Sequence changes in an antibody Fv designed against a Balneolaceae heavy-metal-associated domain-containing protein

Target sequence: MGSIEVYKTDVEDRVTAKSIVDTIRQSLPNCNPSFDLEDCDKVLRVESLNDEINESKIRNILQDYGYHMENLP

Starting Fv: VH: QVQLVQSGAEVKKPGSSVKVSCKASGYSITTFITHWVRQAPGQGLEWIGWIFLRLGAIEYNEKFKGKATITADESTNTAYMELSSLRSEDTAVYYCARGAYQIGPRYWGQGTLVTVSS VL: DIQMTQSPSTLSASVGDRVTITCRSSQSLLDSSGNNFLEWYQQKPGKAPKLLIYKAKYLISGVPARFSGSGSGTEFTLTISSLQPDDFATYYCFQLYSSPYTFGQGTKVEVK

Structure prediction before any mutation:
């Protein structure tokens, strides 16, 4: 059974968002990430084909660009 | 798996030049900023400049303009820094490091000791 | 140029101590988005610096939770809540707000 996680981020531009999405797909091939940059929380949505989402690896990918993520309230 | 490997230590005479290489692996050097930082023996860290190939941008600390020349070769995934007109005060360990617009140097090369002596 | 001044220059401490290092910038590092472009690095002899904290307060993945950063504008603090043997090192603050980017002079944390 798949799972979905949604995160607040501070990612601002589409070029960076695309690079992050591509890196997540390469590093976590069971994951389907997408950004909603129009959302005030700059939401990253991650859908996984299995029950696990490696949150620490995704957080590290955002940190490589100098951004952070947190669970939505 | 992100790694920067620098060229080996150099001993140089005053007035000569040296070119330090920084080969990146695990990522493309066009995607991130490559910084150059130096540390003289027993001293602190000093920022030299950076290159960002995606934007064709290079920036130098004014102190190092005319001394340092930063370049990169995308086809070999390698950044370079050349130091010209070497003097004894240029003796230092020189680091390359990867950062981005929103974060400074995070992944560092092992450092290259450049010693300038007669 | 933005000058970065650390205090103290040297700090003697024992394992288990709470360690606090201060960094003061000559200009504000706070941008219009509410981010402080201040970083903390750890360096051990013969090794490259290691990034611990970015944007004043965010811990890099893999850095122990005993490290924390705080402050805003012109005054920033690195805290080690309970010093461990691995934490004896020199610490640098660094501003990424305005070129030329500059480091503090360093704070050496050494065995008491």
């Amino acid at each position: 059974m798949g799972s979905i996680e949604v995160y607040k981020t501070d990612v601002e531009d589409r070029v960076t968002a695309k690079s992050i999405v591509d890196t997540i797909r390469q590093s976590l091939p069971n994951c389907n990430p997408s950004f909603d940059l129009e959302d005030c929380d700059k939401v990253l949505r991650v859908e996984s084909l299995n029950d696990e989402i490696n949150e620490s690896k995704i957080r590290n990918i955002l940190q490589d660009y100098g951004y952070h993520m947190e669970n939505l309230p | 798996q992100v790694q920067l490997v620098q060229s080996g230590a150099e001993v140089k005479k005053p007035g000569s030049s040296v070119k330090v290489s920084c080969k990146a692996s695990g990522y493309s050097i066009t995607t991130f900023i490559t910084h150059w930082v130096r540390q003289a023996p027993g001293q602190g860290l000093e920022w030299i400049g950076w290159i960002f190939l995606r934007l064709g941008a290079i920036e130098y600390n004014e102190k190092f303009k005319g001394k340092a020349t930063i370049t990169a070769d995308e086809s070999t995934n390698t950044a370079y820094m050349e130091l010209s007109s070497l003097r004894s005060e240029d003796t230092a360990v020189y680091y390359c490091a990867r950062g981005a617009y929103q974060i400074g140097p995070r992944y560092w090369g092992q450092g290259t000791l450049v010693t300038v002596s007669s | 140029d933005i000058q970065m001044t650390q205090s103290p220059s040297t700090l003697s401490a024992s394992v288990g101590d709470r360690v606090t290092i201060t960094c003061r910038s000559s200009q504000s590092l706070l941008d219009s988005s509410g981010n402080n472009f201040l970083e903390w690095y750890q360096q051990k002899p013969g090794k490259a610096p290691k990034l611990l904290i970015y944007k004043a307060k965010y811990l890099i993945s893999g850095v122990p939770a005993r490290f924390s950063g705080s402050g805003s504008g012109t005054e920033f603090t690195l805290t080690i809540s309970s010093l461990q043997p691995d934490d004896f090192a020199t610490y640098y603050c660094f501003q990424l707000y305005s070129s030329p980017y500059t480091f503090g002079q360093g704070t050496k944390v050494e065995v008491k």

The site comprises target Ser56, Arg59, Asn60, Gln63, Asp64 and Tyr65 in helical structure, and Asp10, Gly66, Tyr67 and His68 in loops. Heavy-chain CDR-H3 initially lies along target Asn60 and Asp64 through Tyr67, while light-chain CDR-L2 meets Asp10, Gln63, Gly66 and His68. Numbering is sequential along each chain and follows no antibody scheme. All structures and binding effects here are model predictions, and experiments could show otherwise.

Heavy-chain I103T+R106K ranks worse than the starting design. In CDR-H3, Ile103 rests against target Gly66, and Arg106 forms a hydrogen bond with Asn60 and a salt bridge with Asp64. The variant cannot be placed reliably on the target. Lysine keeps the charge but may not bridge both partners as arginine's broad guanidinium group does, although the smaller, more polar threonine could also contribute.

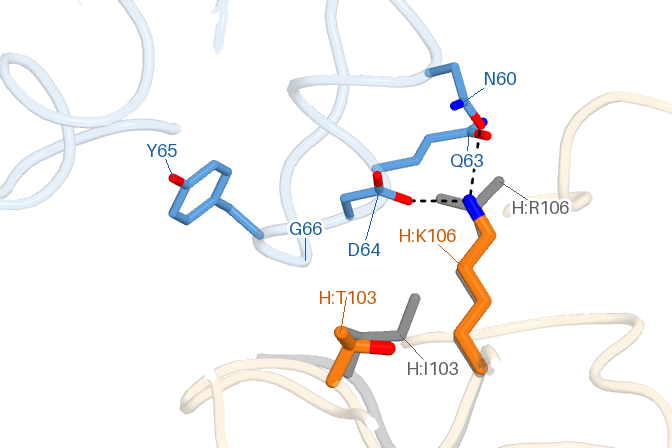
Heavy-chain I103T+R106K near target Asn60, Asp64 and Gly66, with old side chains in gray, new ones in orange and target residues in blue. The close-ups each come from a single predicted structure, whose polar contacts are dashed; some don't hold up in repeat predictions, and the text doesn't count them.

With heavy-chain R54I + light-chain K55I, predicted affinity falls sharply. Arg54 in CDR-H2 only grazes target Val15 and Ser19, whereas Lys55 in CDR-L2 pairs with Asp10 and donates a hydrogen bond to the Gly66 backbone. An isoleucine side chain can do neither, so the light-chain change is the likelier cause, but it is not isolated and the new binding mode is uncertain.

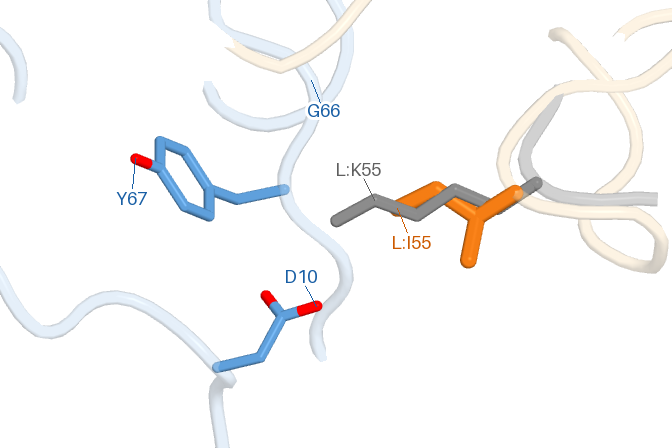
Light-chain K55I beside target Asp10, Gly66 and Tyr67.

Heavy-chain I103F + light-chain K55V is predicted to be strongly deleterious. No dependable arrangement of the complex emerges. Valine removes the amino group that links light-chain position 55 to target Asp10 and Gly66, while phenylalanine brings a bulky ring to the position facing Gly66. Lost charge pairing and crowding are both plausible explanations.

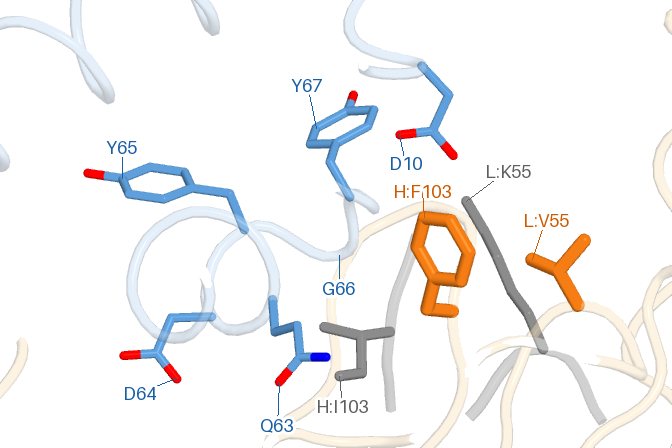
Heavy-chain I103F and light-chain K55V with target Asp10 and Gln63 through Tyr67.

Heavy-chain I103L alone is predicted to be neutral. Leucine preserves the contact with target Gly66 and also reaches Asp64. Glycine leaves the backbone exposed, and either aliphatic isomer seems able to cover it. The added contact brings no evident gain, and the starting design remains the running best.

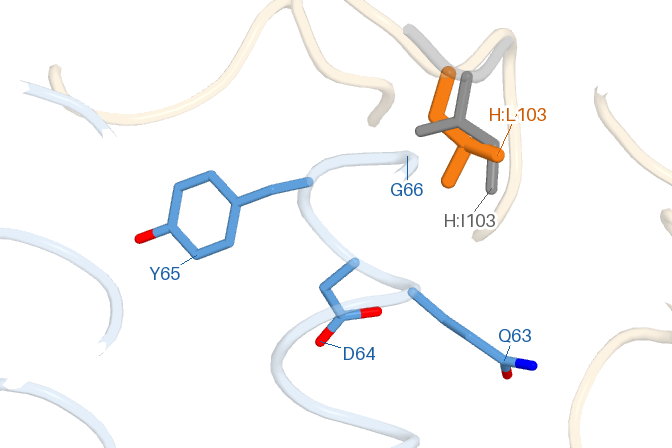
Heavy-chain I103L near target Asp64 and Gly66.

The variant carrying heavy-chain R98Y+I103Q ranks far worse. Arg98, at the base of CDR-H3, forms a salt bridge with target Asp64 that uncharged tyrosine cannot reproduce. Glutamine meanwhile puts a polar amide where isoleucine covers Gly66. Either could matter, and the modelled complex is too uncertain to interpret.

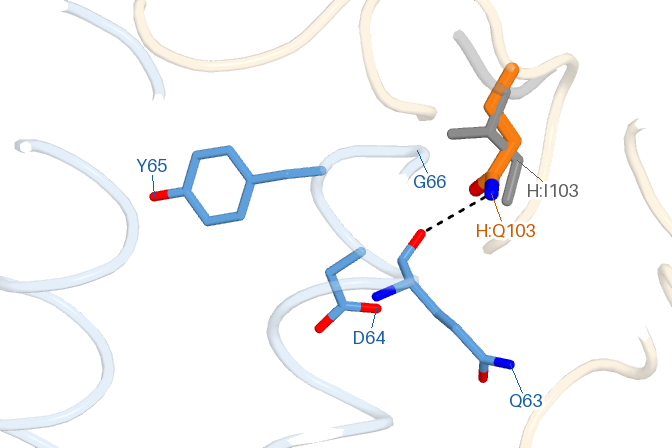
Heavy-chain I103Q with target Gln63 through Gly66.

Heavy-chain Y107N is predicted to be tolerated, ranking about level with the running best. The CDR-H3 tyrosine lies against target Asp64 and hydrogen-bonds to it, while the shorter asparagine only brushes it. These interactions appear dispensable, perhaps because heavy-chain Arg98 and Arg106 already engage the carboxylate. Tyr107 is retained.

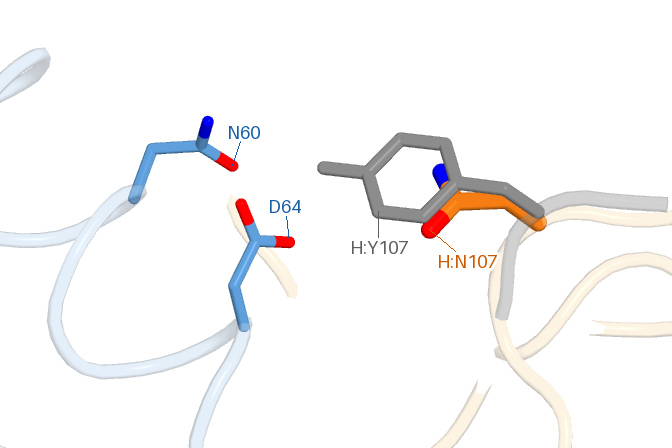
Heavy-chain Y107N near target Asn60 and Asp64.

The modelled interface deteriorates severely with heavy-chain A100H + light-chain Y58T. Ala100 in CDR-H3 sits against target Tyr65, and Tyr58 in CDR-L2 both leans on His68 and hydrogen-bonds to it. The variant's position on the target is unresolved. Histidine may be too large for the alanine's space and threonine too short to reach His68, but their effects cannot be separated.

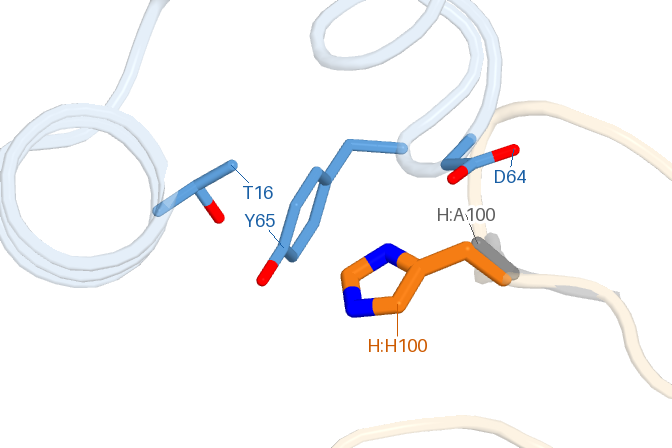
Heavy-chain A100H with target Thr16, Asp64 and Tyr65.

On its own, light-chain Y58V lowers predicted affinity. Valine has neither the ring nor the hydroxyl that tyrosine offers target His68, and the Fv no longer docks convincingly. This single change suggests that a short, branched side chain gives too little support at this end of the site.

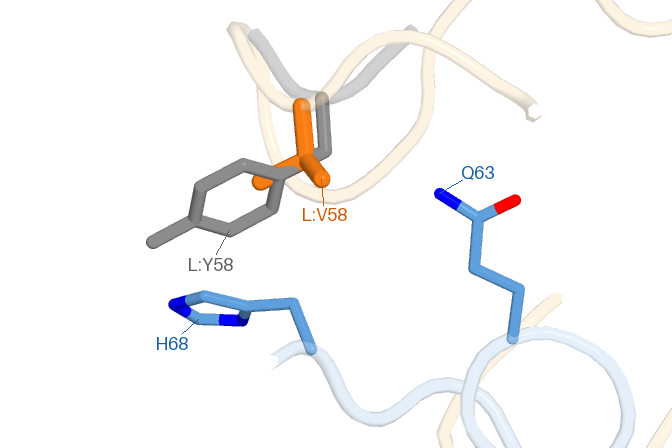
Light-chain Y58V near target Gln63 and His68.

Heavy-chain T31S + light-chain Y58L is predicted to be damaging. In CDR-H1, serine gives up the threonine's marginal contact with target Tyr65. Leu58 still lies against target His68 but cannot hydrogen-bond to it. Together with the valine result, this suggests that aliphatic side chains replace the tyrosine poorly, although T31S may share the cost.

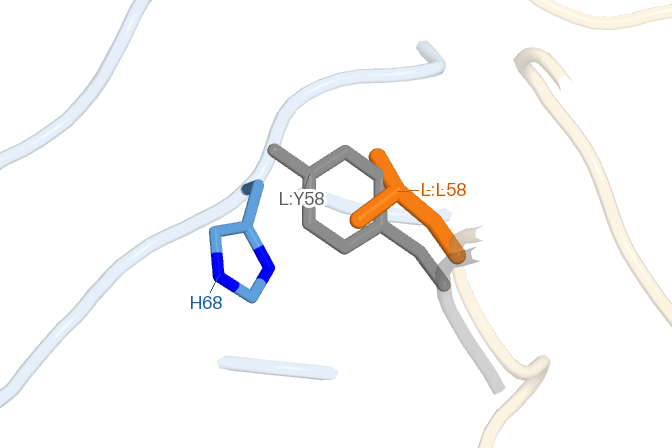
Light-chain Y58L beside target His68.

Heavy-chain Q102K + light-chain S61L is predicted to be beneficial and becomes the running best. Lys102 in CDR-H3 keeps the glutamine's contacts with target Gly66 and Tyr67 and adds a salt bridge to Glu12. Leu61 in CDR-L2 preserves the backbone hydrogen bond to target Gln63 and now rests on Asn60. Both extend the interface while keeping existing contacts, which may explain the gain, but neither is tested alone.

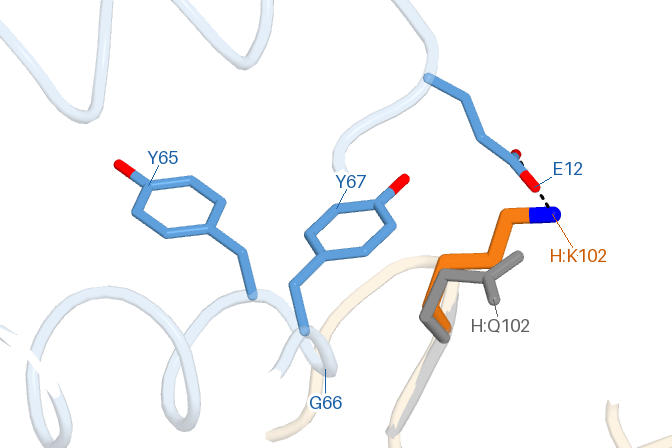
Heavy-chain Q102K with target Glu12, Tyr65, Gly66 and Tyr67.

Against this new running best, light-chain I60N+L61H ranks much worse. Position 60 in CDR-L2 only skims target Gln63 with either side chain. His61 keeps the leucine's contact with Asn60 and its backbone hydrogen bond to Gln63, and heavy-chain Arg106 even gains a hydrogen bond and packing with Gln63. The contacts do not explain the loss. One possibility is that two polar replacements weaken hydrophobic support for the loop.

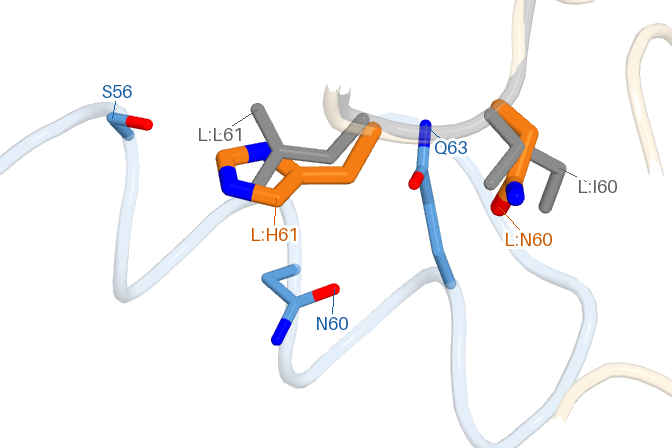
Light-chain I60N+L61H near target Ser56, Asn60 and Gln63.

Predicted affinity rises with heavy-chain R54K + light-chain N35K, and both changes are carried forward. In CDR-L1, Asn35 lies at the fringe of target Asp10 and Glu12, whereas the longer, positively charged lysine settles against Asp10 and forms a salt bridge. Light-chain Leu61 also gains contact with target Ser56. Heavy-chain Lys54 stays peripheral, near target Val15 and Ser19, so the new charge pair is the more plausible source of the gain, though it is not isolated.

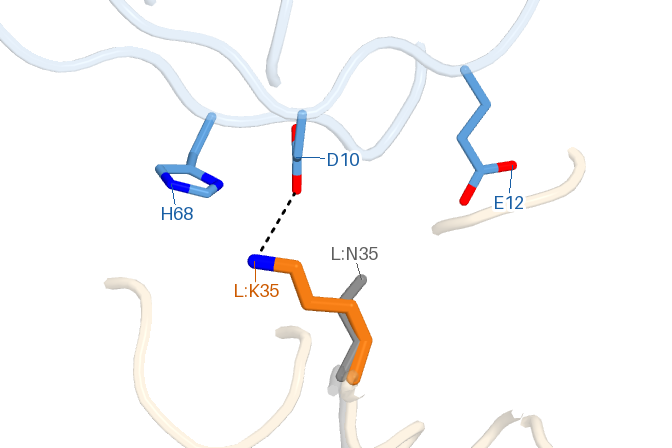
Light-chain N35K with target Asp10, Glu12 and His68.

Heavy-chain R106F + light-chain K35N is predicted to be highly damaging, and the model cannot settle on a binding mode. Phenylalanine cannot supply the arginine's polar bonds to target Asn60 and Asp64, and reverting to asparagine removes the new salt bridge to Asp10. Earlier designs dock with Asn35, which casts suspicion on R106F, but both losses may count.

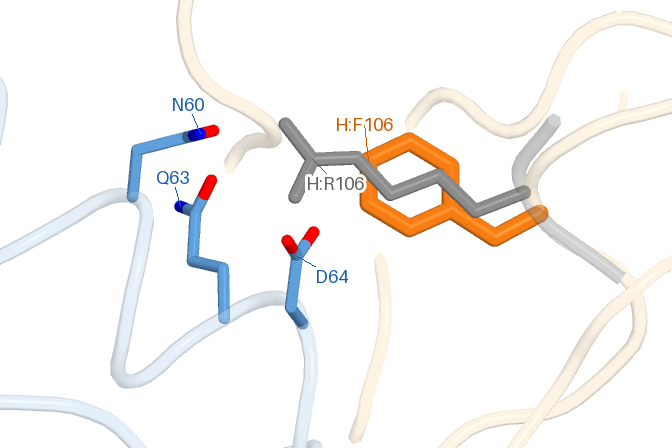
Heavy-chain R106F near target Asn60, Gln63 and Asp64.

With heavy-chain F32H+R98Y, the modelled interface deteriorates markedly. Phe32 in CDR-H1 lies across target Asp64 and Tyr65, and histidine offers a smaller, more polar ring. Tyr98 again removes a positive partner for Asp64, and no trustworthy placement results. Both variants containing R98Y fare very poorly, which is consistent with a need for arginine there, although each carries another change.

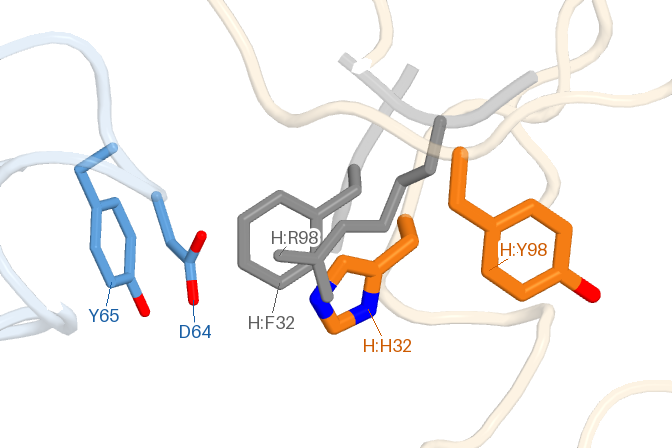
Heavy-chain F32H+R98Y with target Asp64 and Tyr65.

Heavy-chain Y101Q is predicted to be advantageous and joins the running best. Neither tyrosine nor glutamine at this CDR-H3 position makes a persistent contact with the target. The gain belongs to this single change, yet the contacts do not account for it. An indirect effect on the loop that presents heavy-chain Ala100, Lys102 and Ile103 is conceivable.

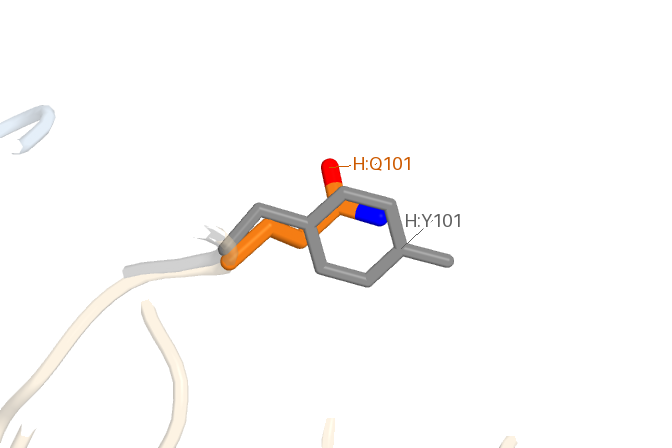
Heavy-chain Y101Q, with no target residue close enough to be drawn.

Heavy-chain I103V + light-chain L59A leaves predicted affinity essentially unchanged and is not adopted. Valine still covers target Gly66. Position 59 in CDR-L2 hydrogen-bonds to target Gln63 through its backbone, which probably explains why alanine can stand in for leucine. Light-chain Ile60 also comes to rest on Gln63, with no net gain.

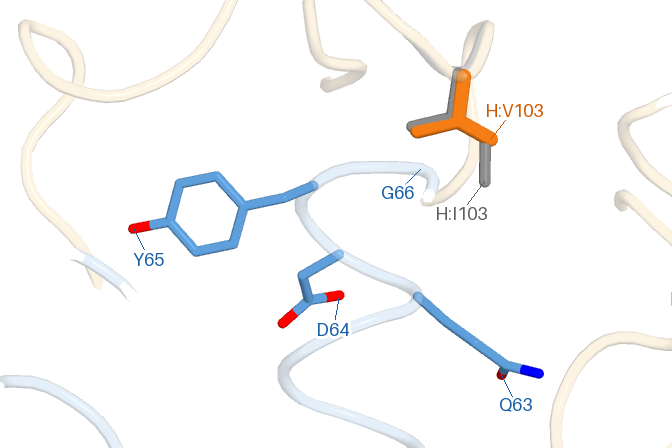
Heavy-chain I103V near target Gln63 through Gly66.

The best design overall carries heavy-chain R54K+Y101Q+Q102K and light-chain N35K+S61L. It ranks far better than the starting design, and its interface is predicted with confidence. In this model, heavy-chain Lys102 lies on target Gly66 and Tyr67 without the earlier salt bridge to Glu12, and light-chain Tyr58 rests on target His68 without its hydrogen bond, so neither bond should be treated as essential.

Final Fv: VH: QVQLVQSGAEVKKPGSSVKVSCKASGYSITTFITHWVRQAPGQGLEWIGWIFLKLGAIEYNEKFKGKATITADESTNTAYMELSSLRSEDTAVYYCARGAQKIGPRYWGQGTLVTVSS VL: DIQMTQSPSTLSASVGDRVTITCRSSQSLLDSSGKNFLEWYQQKPGKAPKLLIYKAKYLILGVPARFSGSGSGTEFTLTISSLQPDDFATYYCFQLYSSPYTFGQGTKVEVK

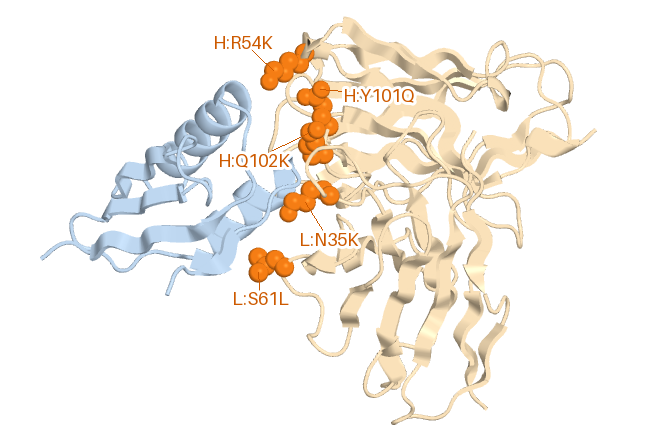
The whole final complex, with the target in pale blue, the Fv in pale orange and side chains that differ from the start as orange spheres.

For this target, the predictions favor positive side chains around two aspartates: heavy-chain Arg98 and Arg106 at target Asp64, and light-chain Lys35 and Lys55 at target Asp10. The surrounding surface suits aromatic and aliphatic cover. Heavy-chain Phe32 and the small Ala100 meet target Tyr65, and heavy-chain position 103 accepts isoleucine, leucine or valine over Gly66, alongside the long side chain of Lys102. Light-chain Tyr58 is preferred at target His68, and Leu61 fits against Ser56 and Asn60. Target Gln63 is held by backbone hydrogen bonds from light-chain positions 59 and 61 and by packing from light-chain framework Tyr54, which also hydrogen-bonds to the Tyr67 backbone but is never varied. Glutamine is favored over tyrosine at heavy-chain position 101, and there appears to be latitude at heavy-chain 107 and light-chain 59.

The predictions argue against removing the positive charges facing the aspartates, replacing light-chain Tyr58 with a smaller side chain, or making light-chain positions 60 and 61 polar together. Bulk at heavy-chain 100 and polar or aromatic residues at heavy-chain 103 also appear unfavorable. Most of these cautions rest on paired changes, so they are firmer for the combinations than for any one residue.